Engineer: The target is dephospho-CoA kinase from Pseudoclavibacter, with this sequence: MPTVIALTGGIAAGKSTVAGIFARQGARVIDADKVSREVVEPGQPALHEIHETFGDEVMNSDGTLNRRALAEQVFNDPAKLAQLNAIVHPRVRDRVAERIAGAPDESIVIYDVPLLVEADLPQPFDAVVTVSAPEQTRIDRLIAERAYTVVEASQRVAAQVSEEEREAIADFVVDASGTIADTERNALQIWHQMAAAYL

The starting nanobody is: QVQLVESGGGVVQPGRSLRLSCAASGFTDTLYAMGWYRQAPGKQRELVASIFEGRALTYYADSVKGRFTISRDNSKNTMYLQMNSLKPEDTAVYYCAKFIYVVGFEALRVWGQGTQVTVSS

Here is the predicted structure of the unmutated complex.
Amino acid sequence: MPTVIALTGGIAAGKSTVAGIFARQGARVIDADKVSREVVEPGQPALHEIHETFGDEVMNSDGTLNRRALAEQVFNDPAKLAQLNAIVHPRVRDRVAERIAGAPDESIVIYDVPLLVEADLPQPFDAVVTVSAPEQTRIDRLIAERAYTVVEASQRVAAQVSEEEREAIADFVVDASGTIADTERNALQIWHQMAAAYL
Amino acid sequence: QVQLVESGGGVVQPGRSLRLSCAASGFTDTLYAMGWYRQAPGKQRELVASIFEGRALTYYADSVKGRFTISRDNSKNTMYLQMNSLKPEDTAVYYCAKFIYVVGFEALRVWGQGTQVTVSS
């Protein structure tokens, strides 16, 4: 079985930079957001259940999921979000398990899960890496790089767990508070530690 | 439909103990991260303790480490905060919170109404 390391980090912390470094070192990266989209593609059982549960309004004319319409129904309704979780989580879990089983023995698989801490799901991971940056730095990046207002950026950061909580559950921390070059150097250092421990 | 209700607050003298409870109802999944937060008058809400069952881990803020213990009884769908050696600085409204999310969507944090803890000086 490959070594499975979860990668997490808050919005705008620099997680994509770190994932890129790990991929260049030869890791297979499994993107949880991509898997979640795949399990609700046309023809998938989860899409049928979502359609049955949330109605025609969550379907596009071409048979794909209208993710905006679904989000509008669930984001302010915890009970509906719980129904959606019950449909989606088991299928994402099973799809991820299949991809891990398909990876070479004696390799590192990176499971990229932005909301790892919030989800607190049972985890078959050998380790957790978090990408850390101060909350104000993440707010500033959202404003500068993604054209968020101060209020929008602050709300996005505040909706997630704290950096202290992420660091408490992590086995490795990549400091992403500096430049992109600093982050890449720090990610490579963490990669060498992980390779020494698990390869 | 989903609800968190705190109880166990009150007025105590410094050095005494209190036990807070957070009863959760209407949730279809018991695994999501839960925590205790507090807000003192004129201050921002701050994290006190979190419990992560998926990793079998707990987190404590430095100000409460060694004095407070977070725990969870899944059979009762209830989270607890045992607060020993209380100090005037612990005076605050205490809130419990729980996440709900779907991979690929934003998370929601569900909050309780809060329970007042007052440690008389």

Analyst: All structures and effects discussed here are computed predictions, not measurements, and real binding may differ.

Engineer: Numbering each chain sequentially, does the mutant with histidine in place of Phe99, in the binder's CDR3, bind less well than the starting design?

Analyst: Yes, it is predicted to bind far less well. Phe99 rests against the target's Glu118 and Val161, while the mutant has no reliable bound pose. A smaller, more polar ring may cover that patch poorly.

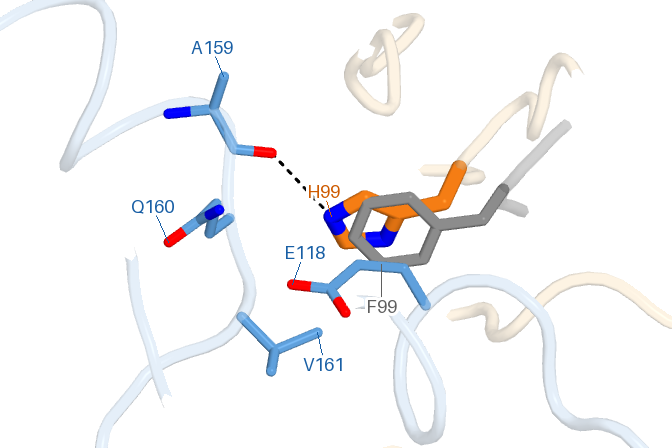
Histidine (orange) in place of Phe99 (gray), with target residues Glu118, Gln160 and Val161 in blue. Here and below, any dashes link polar atoms that lie close in one sampled model; a bond that most other predictions lack is treated as absent in the text.

Engineer: Would valine in place of Phe52, in CDR2, be worth keeping?

Analyst: No, predicted binding declines sharply. The phenyl ring spans the target's Val117, Asp120, Glu165 and Ile169. With valine the binder cannot be placed with confidence, perhaps because a short, branched side chain cannot bridge so broad a surface.

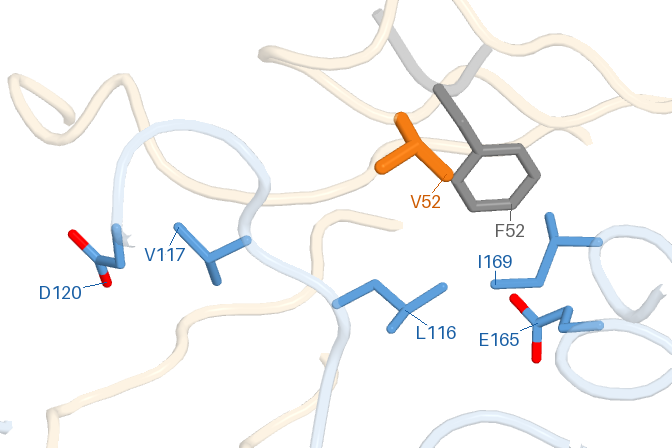
Valine in place of Phe52, with target residues Val117, Asp120, Glu165 and Ile169.

Engineer: If CDR1 acquires valine in place of Tyr32, which way does binding move?

Analyst: Most likely far downward. Tyr32 hydrogen-bonds to the target's Asn85 and lies against Ala119. Valine has neither the reach nor the hydroxyl, which may matter, though the mutant's pose is too uncertain to tell.

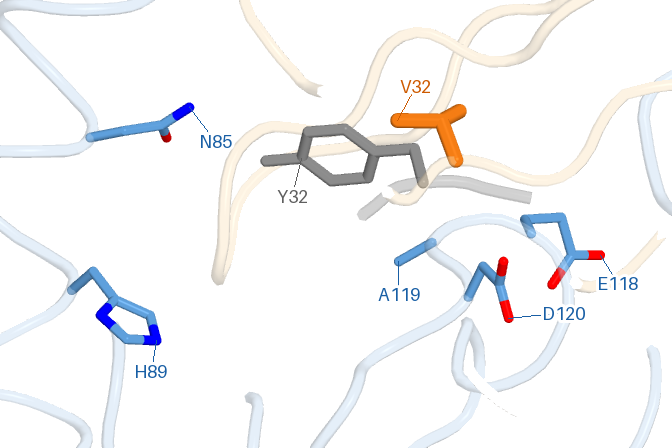
Valine in place of Tyr32, with target residues Asn85, Ala119 and Asp120.

Engineer: Does glutamate in place of the binder's Phe99 weaken binding?

Analyst: Yes, greatly, according to the prediction, and no dependable pose emerges. The ring that meets the target's Glu118 and Val161 gives way to a carboxylate, which plausibly repels the first and offers little nonpolar surface to the second.

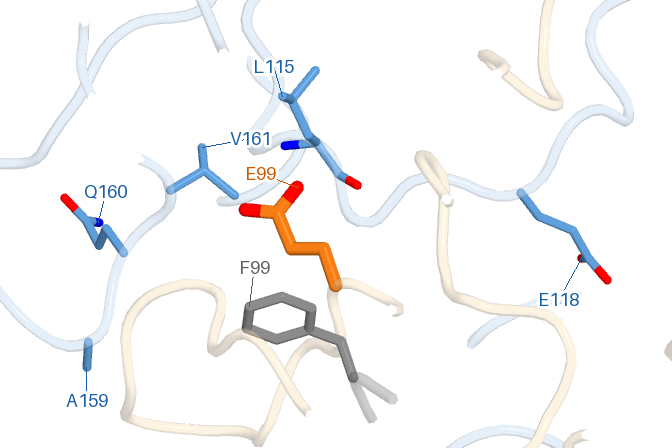
Glutamate in place of Phe99, with target residues Leu115, Glu118 and Val161.

Engineer: Is threonine in place of Val102, in CDR3, worth adopting?

Analyst: No, expected binding falls steeply. Val102 sits among the target's Leu81, Leu84, Asn85 and Val88, a mostly hydrophobic helical surface. The mutant's placement is unresolved, but since threonine is nearly valine's shape, the likely cost is burying a hydroxyl there.

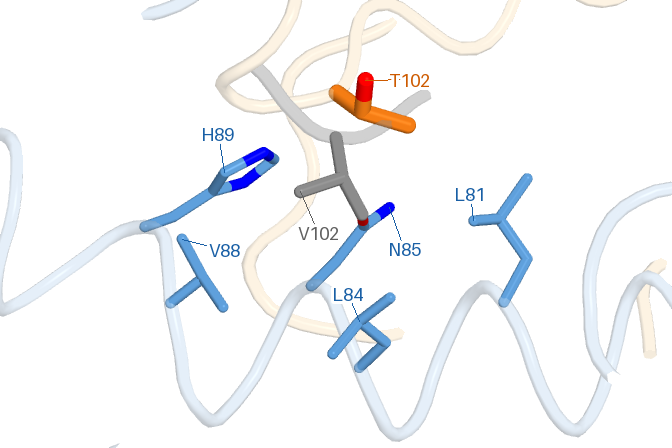
Threonine in place of Val102, laid onto the earlier design's pose, with target residues Leu81, Leu84, Asn85 and Val88.

Engineer: Where would binding go with lysine in place of Leu108, also in CDR3?

Analyst: Strongly upward in the prediction, so this mutant becomes the current lead. Leucine touches the target's Phe75 and Leu81, whereas lysine keeps only Phe75. The binder's Leu31 and Phe105 also lose contact with the target's Pro122 and Leu84, respectively. These losses do not explain the gain; possibly the site is partly exposed and suits a flexible chain with a charged tip.

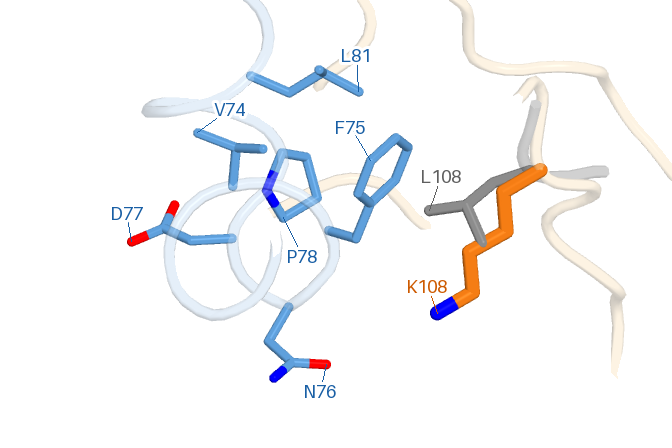
Lysine in place of Leu108, with target residues Phe75, Asp77 and Leu81.

Engineer: With Lys108 carried forward, does a mutant with valine in place of Ala33, in CDR1, bind less well than the current lead?

Analyst: Yes, modelled binding is much weaker. In the current lead, Ala33 lies against the target's Asp120 and hydrogen-bonds to it through the backbone. Valine touches Val117 as well as Asp120 but loses that bond. Elsewhere, the binder's Arg55 loses its contact with target Val128 and its salt bridge to Asp171, and the binder's Tyr59 leaves target Glu165. The extra bulk may push neighbouring CDR2 out of position.

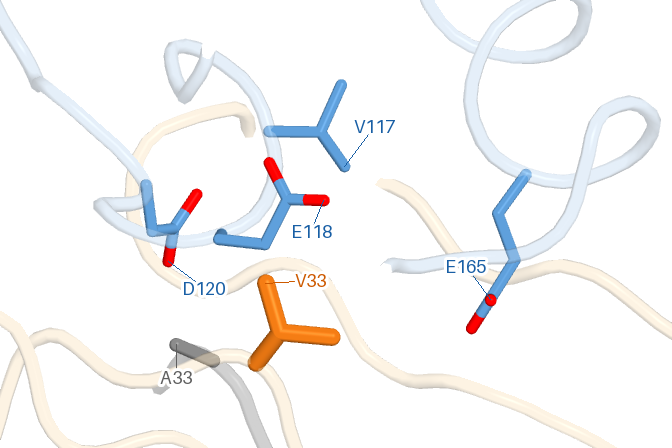
Valine in place of Ala33, with target residues Val117, Glu118 and Asp120.

Engineer: Would aspartate in place of Ala107, in CDR3, be worth keeping?

Analyst: No, computed binding drops a long way, and no trustworthy pose remains. Ala107 sits against the target's Glu118, so aspartate would probably bring two negative charges together.

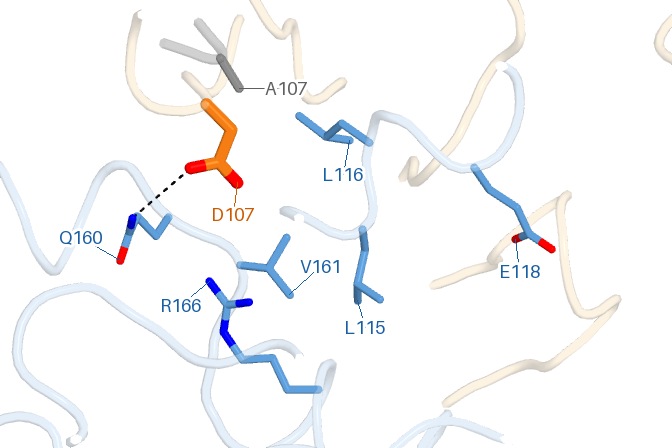
Aspartate in place of Ala107, with target residues Leu115, Glu118 and Gln160.

Engineer: Suppose the current lead acquires arginine in place of Tyr59, in CDR2. Which way does binding move?

Analyst: Far downward, most likely. Tyr59 lies along the target's Glu164 and Glu165. Those acids might seem to invite arginine, yet the mutant has no well-defined pose. The ring's flat packing surface may count for more here than an opposite charge.

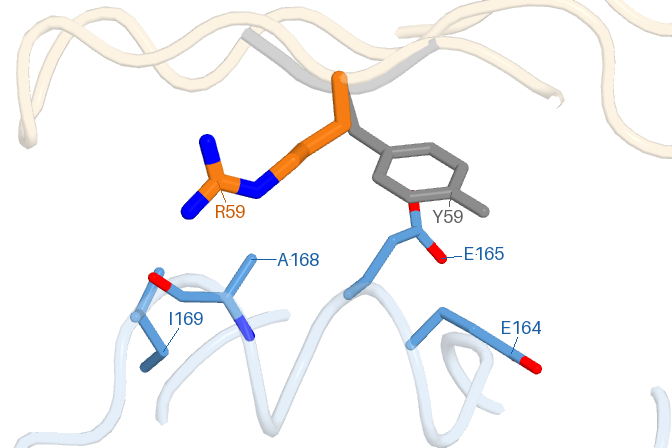
Arginine in place of Tyr59, laid onto the earlier design's pose, with target residues Glu164 and Glu165.

Engineer: Does the mutant with tyrosine in place of Phe99 bind less well than the current lead?

Analyst: Yes, by a wide predicted margin. Tyrosine keeps the contacts with the target's Glu118 and Val161, adds Gln160, and hydrogen-bonds to the backbone of Gln160 and Val161. The binder's Tyr32 also settles against target Asp120. The contacts do not account for the decline, so added hydrogen bonds alone are a poor guide.

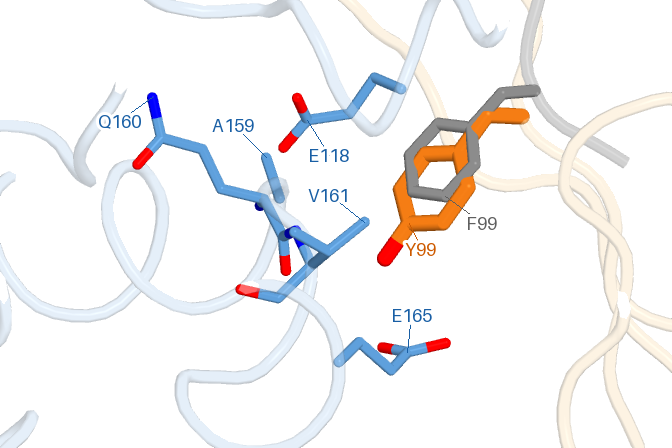
Tyrosine in place of Phe99, with target residues Glu118, Gln160 and Val161.

Engineer: Would leucine in place of the binder's Tyr32 be a substitution to keep?

Analyst: No, predicted binding declines. In the current lead, Tyr32 only grazes the target's Asp120. Leucine rests on target Ala119 instead, while the binder's Arg55 loses target Val128. Since valine also does poorly here, the aromatic ring may help support the binder's own loops.

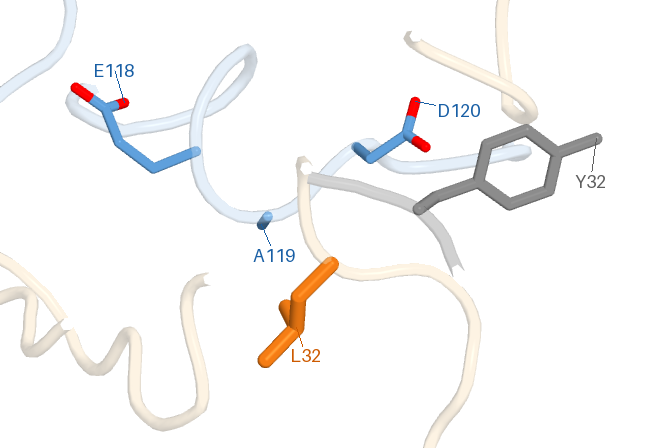
Leucine in place of Tyr32, the old binder laid onto the new pose, with target residues Glu118, Ala119 and Asp120.

Engineer: In which direction would tyrosine in place of the binder's Phe52 take binding?

Analyst: Steeply downward, by the prediction. Phe52 now contacts the target's Val117, Asp120, Val161 and Glu165. Tyrosine keeps Val117 and Glu165, hydrogen-bonding to the latter, and trades Asp120 and Val161 for Ile169. The binder's Glu106 gains target Phe75, but its Tyr59 loses target Glu165. Accommodating the hydroxyl seems to shift the ring from a better position.

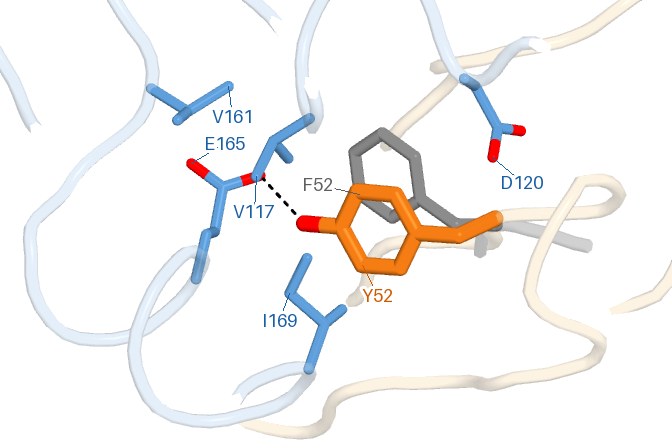
Tyrosine in place of Phe52, with target residues Val117, Asp120, Val161, Glu165 and Ile169.

Engineer: Does phenylalanine in place of Lys108 make the current lead bind less well?

Analyst: Yes, expected binding is far weaker. Both side chains touch the target's Phe75, so the ring finds no new partner. Meanwhile the binder's Arg55 loses target Val128 and the salt bridge to Asp171, suggesting that a CDR3 substitution can disturb how CDR2 sits.

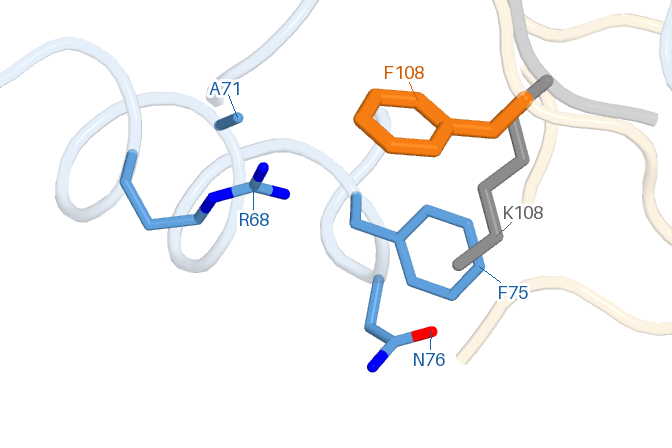
Phenylalanine in place of Lys108, with target residues Ala71, Phe75 and Asn76.

Engineer: If tryptophan in place of Ser50 were adopted in CDR2, would it be worth keeping?

Analyst: No, modelled binding falls heavily. Ser50 hydrogen-bonds to the target's Glu165, which tryptophan hardly brushes. The binder's Tyr37 and Tyr59 gain hydrogen bonds to target Glu165 and Glu164, respectively, but Tyr59 stops packing against Glu165, and the binder's Arg109 loses its bond to the backbone of target Ala158. The indole is probably too large for this spot.

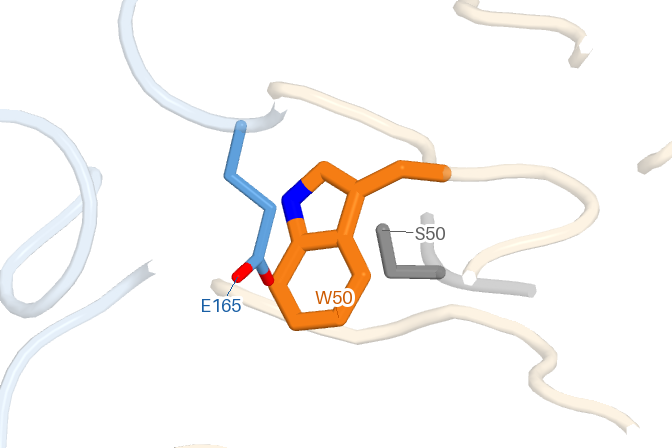
Tryptophan in place of Ser50, with target residue Glu165.

Engineer: How would binding move with tyrosine in place of the binder's Lys108?

Analyst: Most likely a long way down. Lysine lies against the target's Phe75, while the tyrosine mutant yields no credible pose. With leucine, phenylalanine and tyrosine all behind lysine, flexibility or positive charge appears more useful here than hydrophobic surface.

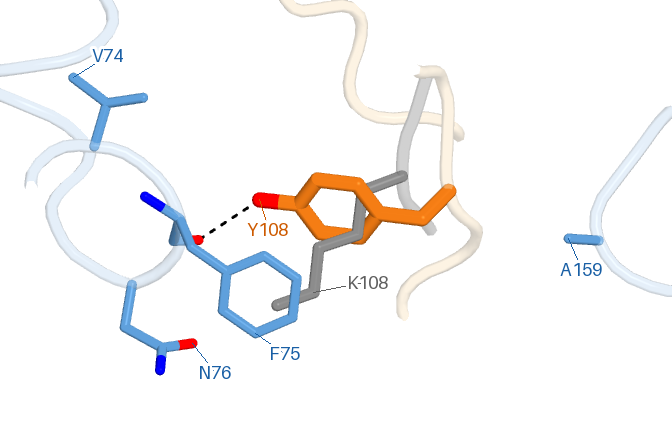
Tyrosine in place of Lys108, with target residues Val74, Phe75 and Asn76.

Engineer: Does the mutant with leucine in place of Ala107 bind less well than the current lead?

Analyst: Yes, far less well in the prediction. Leucine keeps alanine's contact with the target's Glu118 and adds Leu115, so the contacts leave the loss unexplained. Taken with the aspartate result, it suggests that this position needs a small side chain, whatever the charge.

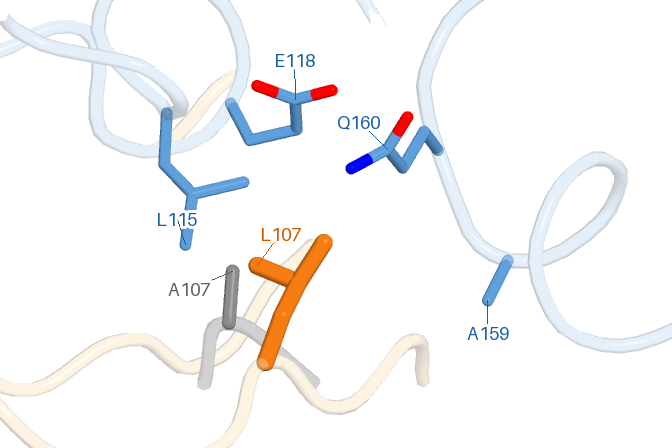
Leucine in place of Ala107, with target residues Leu115 and Glu118.

Engineer: Is methionine in place of the binder's Phe52 worth adopting?

Analyst: No, computed binding declines sharply. Methionine keeps the target's Val117 and reaches Ile169, but gives up Asp120, Val161 and Glu165. Alongside valine and tyrosine, this points to a need for the shape of a plain phenyl ring, beyond hydrophobicity alone.

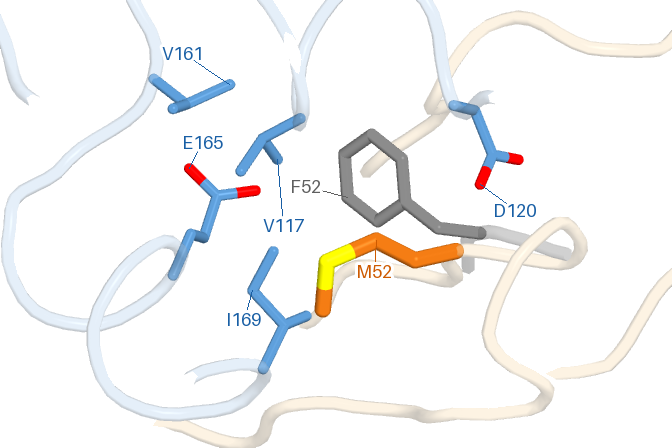
Methionine in place of Phe52, with target residues Val117, Asp120, Val161, Glu165 and Ile169.

Engineer: If the current lead acquires isoleucine in place of Val102, which way does binding move?

Analyst: Upward, the prediction says, and the substitution is kept. Valine at this stage touches the target's Leu81 and Leu84. Isoleucine retains Leu81 and exchanges Leu84 for Val74 and Phe75, while the binder's Leu57 gains contact with target Glu165. Unlike threonine, isoleucine keeps the site nonpolar, and its extra carbon plausibly fills the space between these helices better.

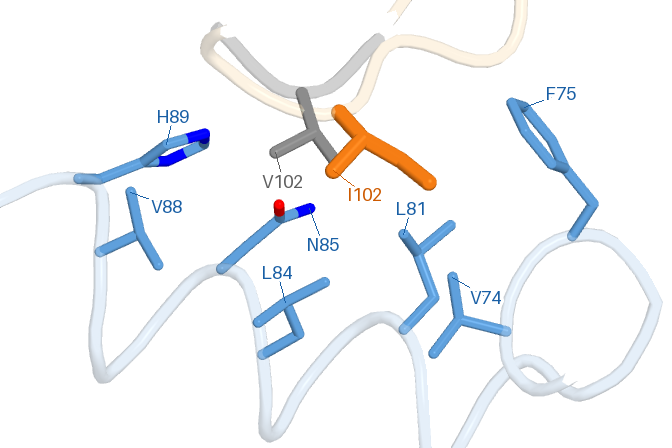
Isoleucine in place of Val102, with target residues Val74, Phe75, Leu81 and Leu84.

Engineer: Which design is best overall?

Analyst: The one with lysine in place of Leu108 and isoleucine in place of Val102. It is predicted to bind far better than the start, with a confidently modelled interface. Its sequence is: QVQLVESGGGVVQPGRSLRLSCAASGFTDTLYAMGWYRQAPGKQRELVASIFEGRALTYYADSVKGRFTISRDNSKNTMYLQMNSLKPEDTAVYYCAKFIYIVGFEAKRVWGQGTQVTVSS

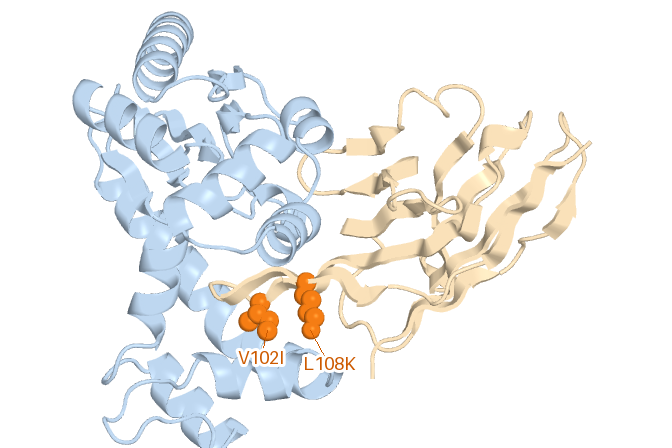
The whole final complex, with the target pale blue, the binder pale orange, and the binder's Ile102 and Lys108 side chains as orange spheres.

Engineer: What does this target want from a binder?

Analyst: The predictions favor a hydrophobic CDR3 stretch against the target's helices, with isoleucine at binder position 102 meeting target Val74, Phe75 and Leu81. At nearby position 108, they prefer lysine to leucine or either aromatic tried. They also favor phenylalanine at binder positions 52 and 99, covering the target's Val117, Glu118 and Val161, and tyrosine at 32 and 59.

Small side chains are preferred at the binder's Ala33, Ser50 and Ala107, which meet the target's Asp120, Glu165 and Glu118, respectively. The binder's Arg55 also looks worth preserving, since several mutants with weaker predicted binding loosen its hold on target Val128 or Asp171, though none tests it alone. The predictions argue against enlarging the small residues, making position 102 polar, putting acids beside target Glu118, or adding a hydroxyl to the binder's Phe52 or Phe99, even when it makes a new hydrogen bond.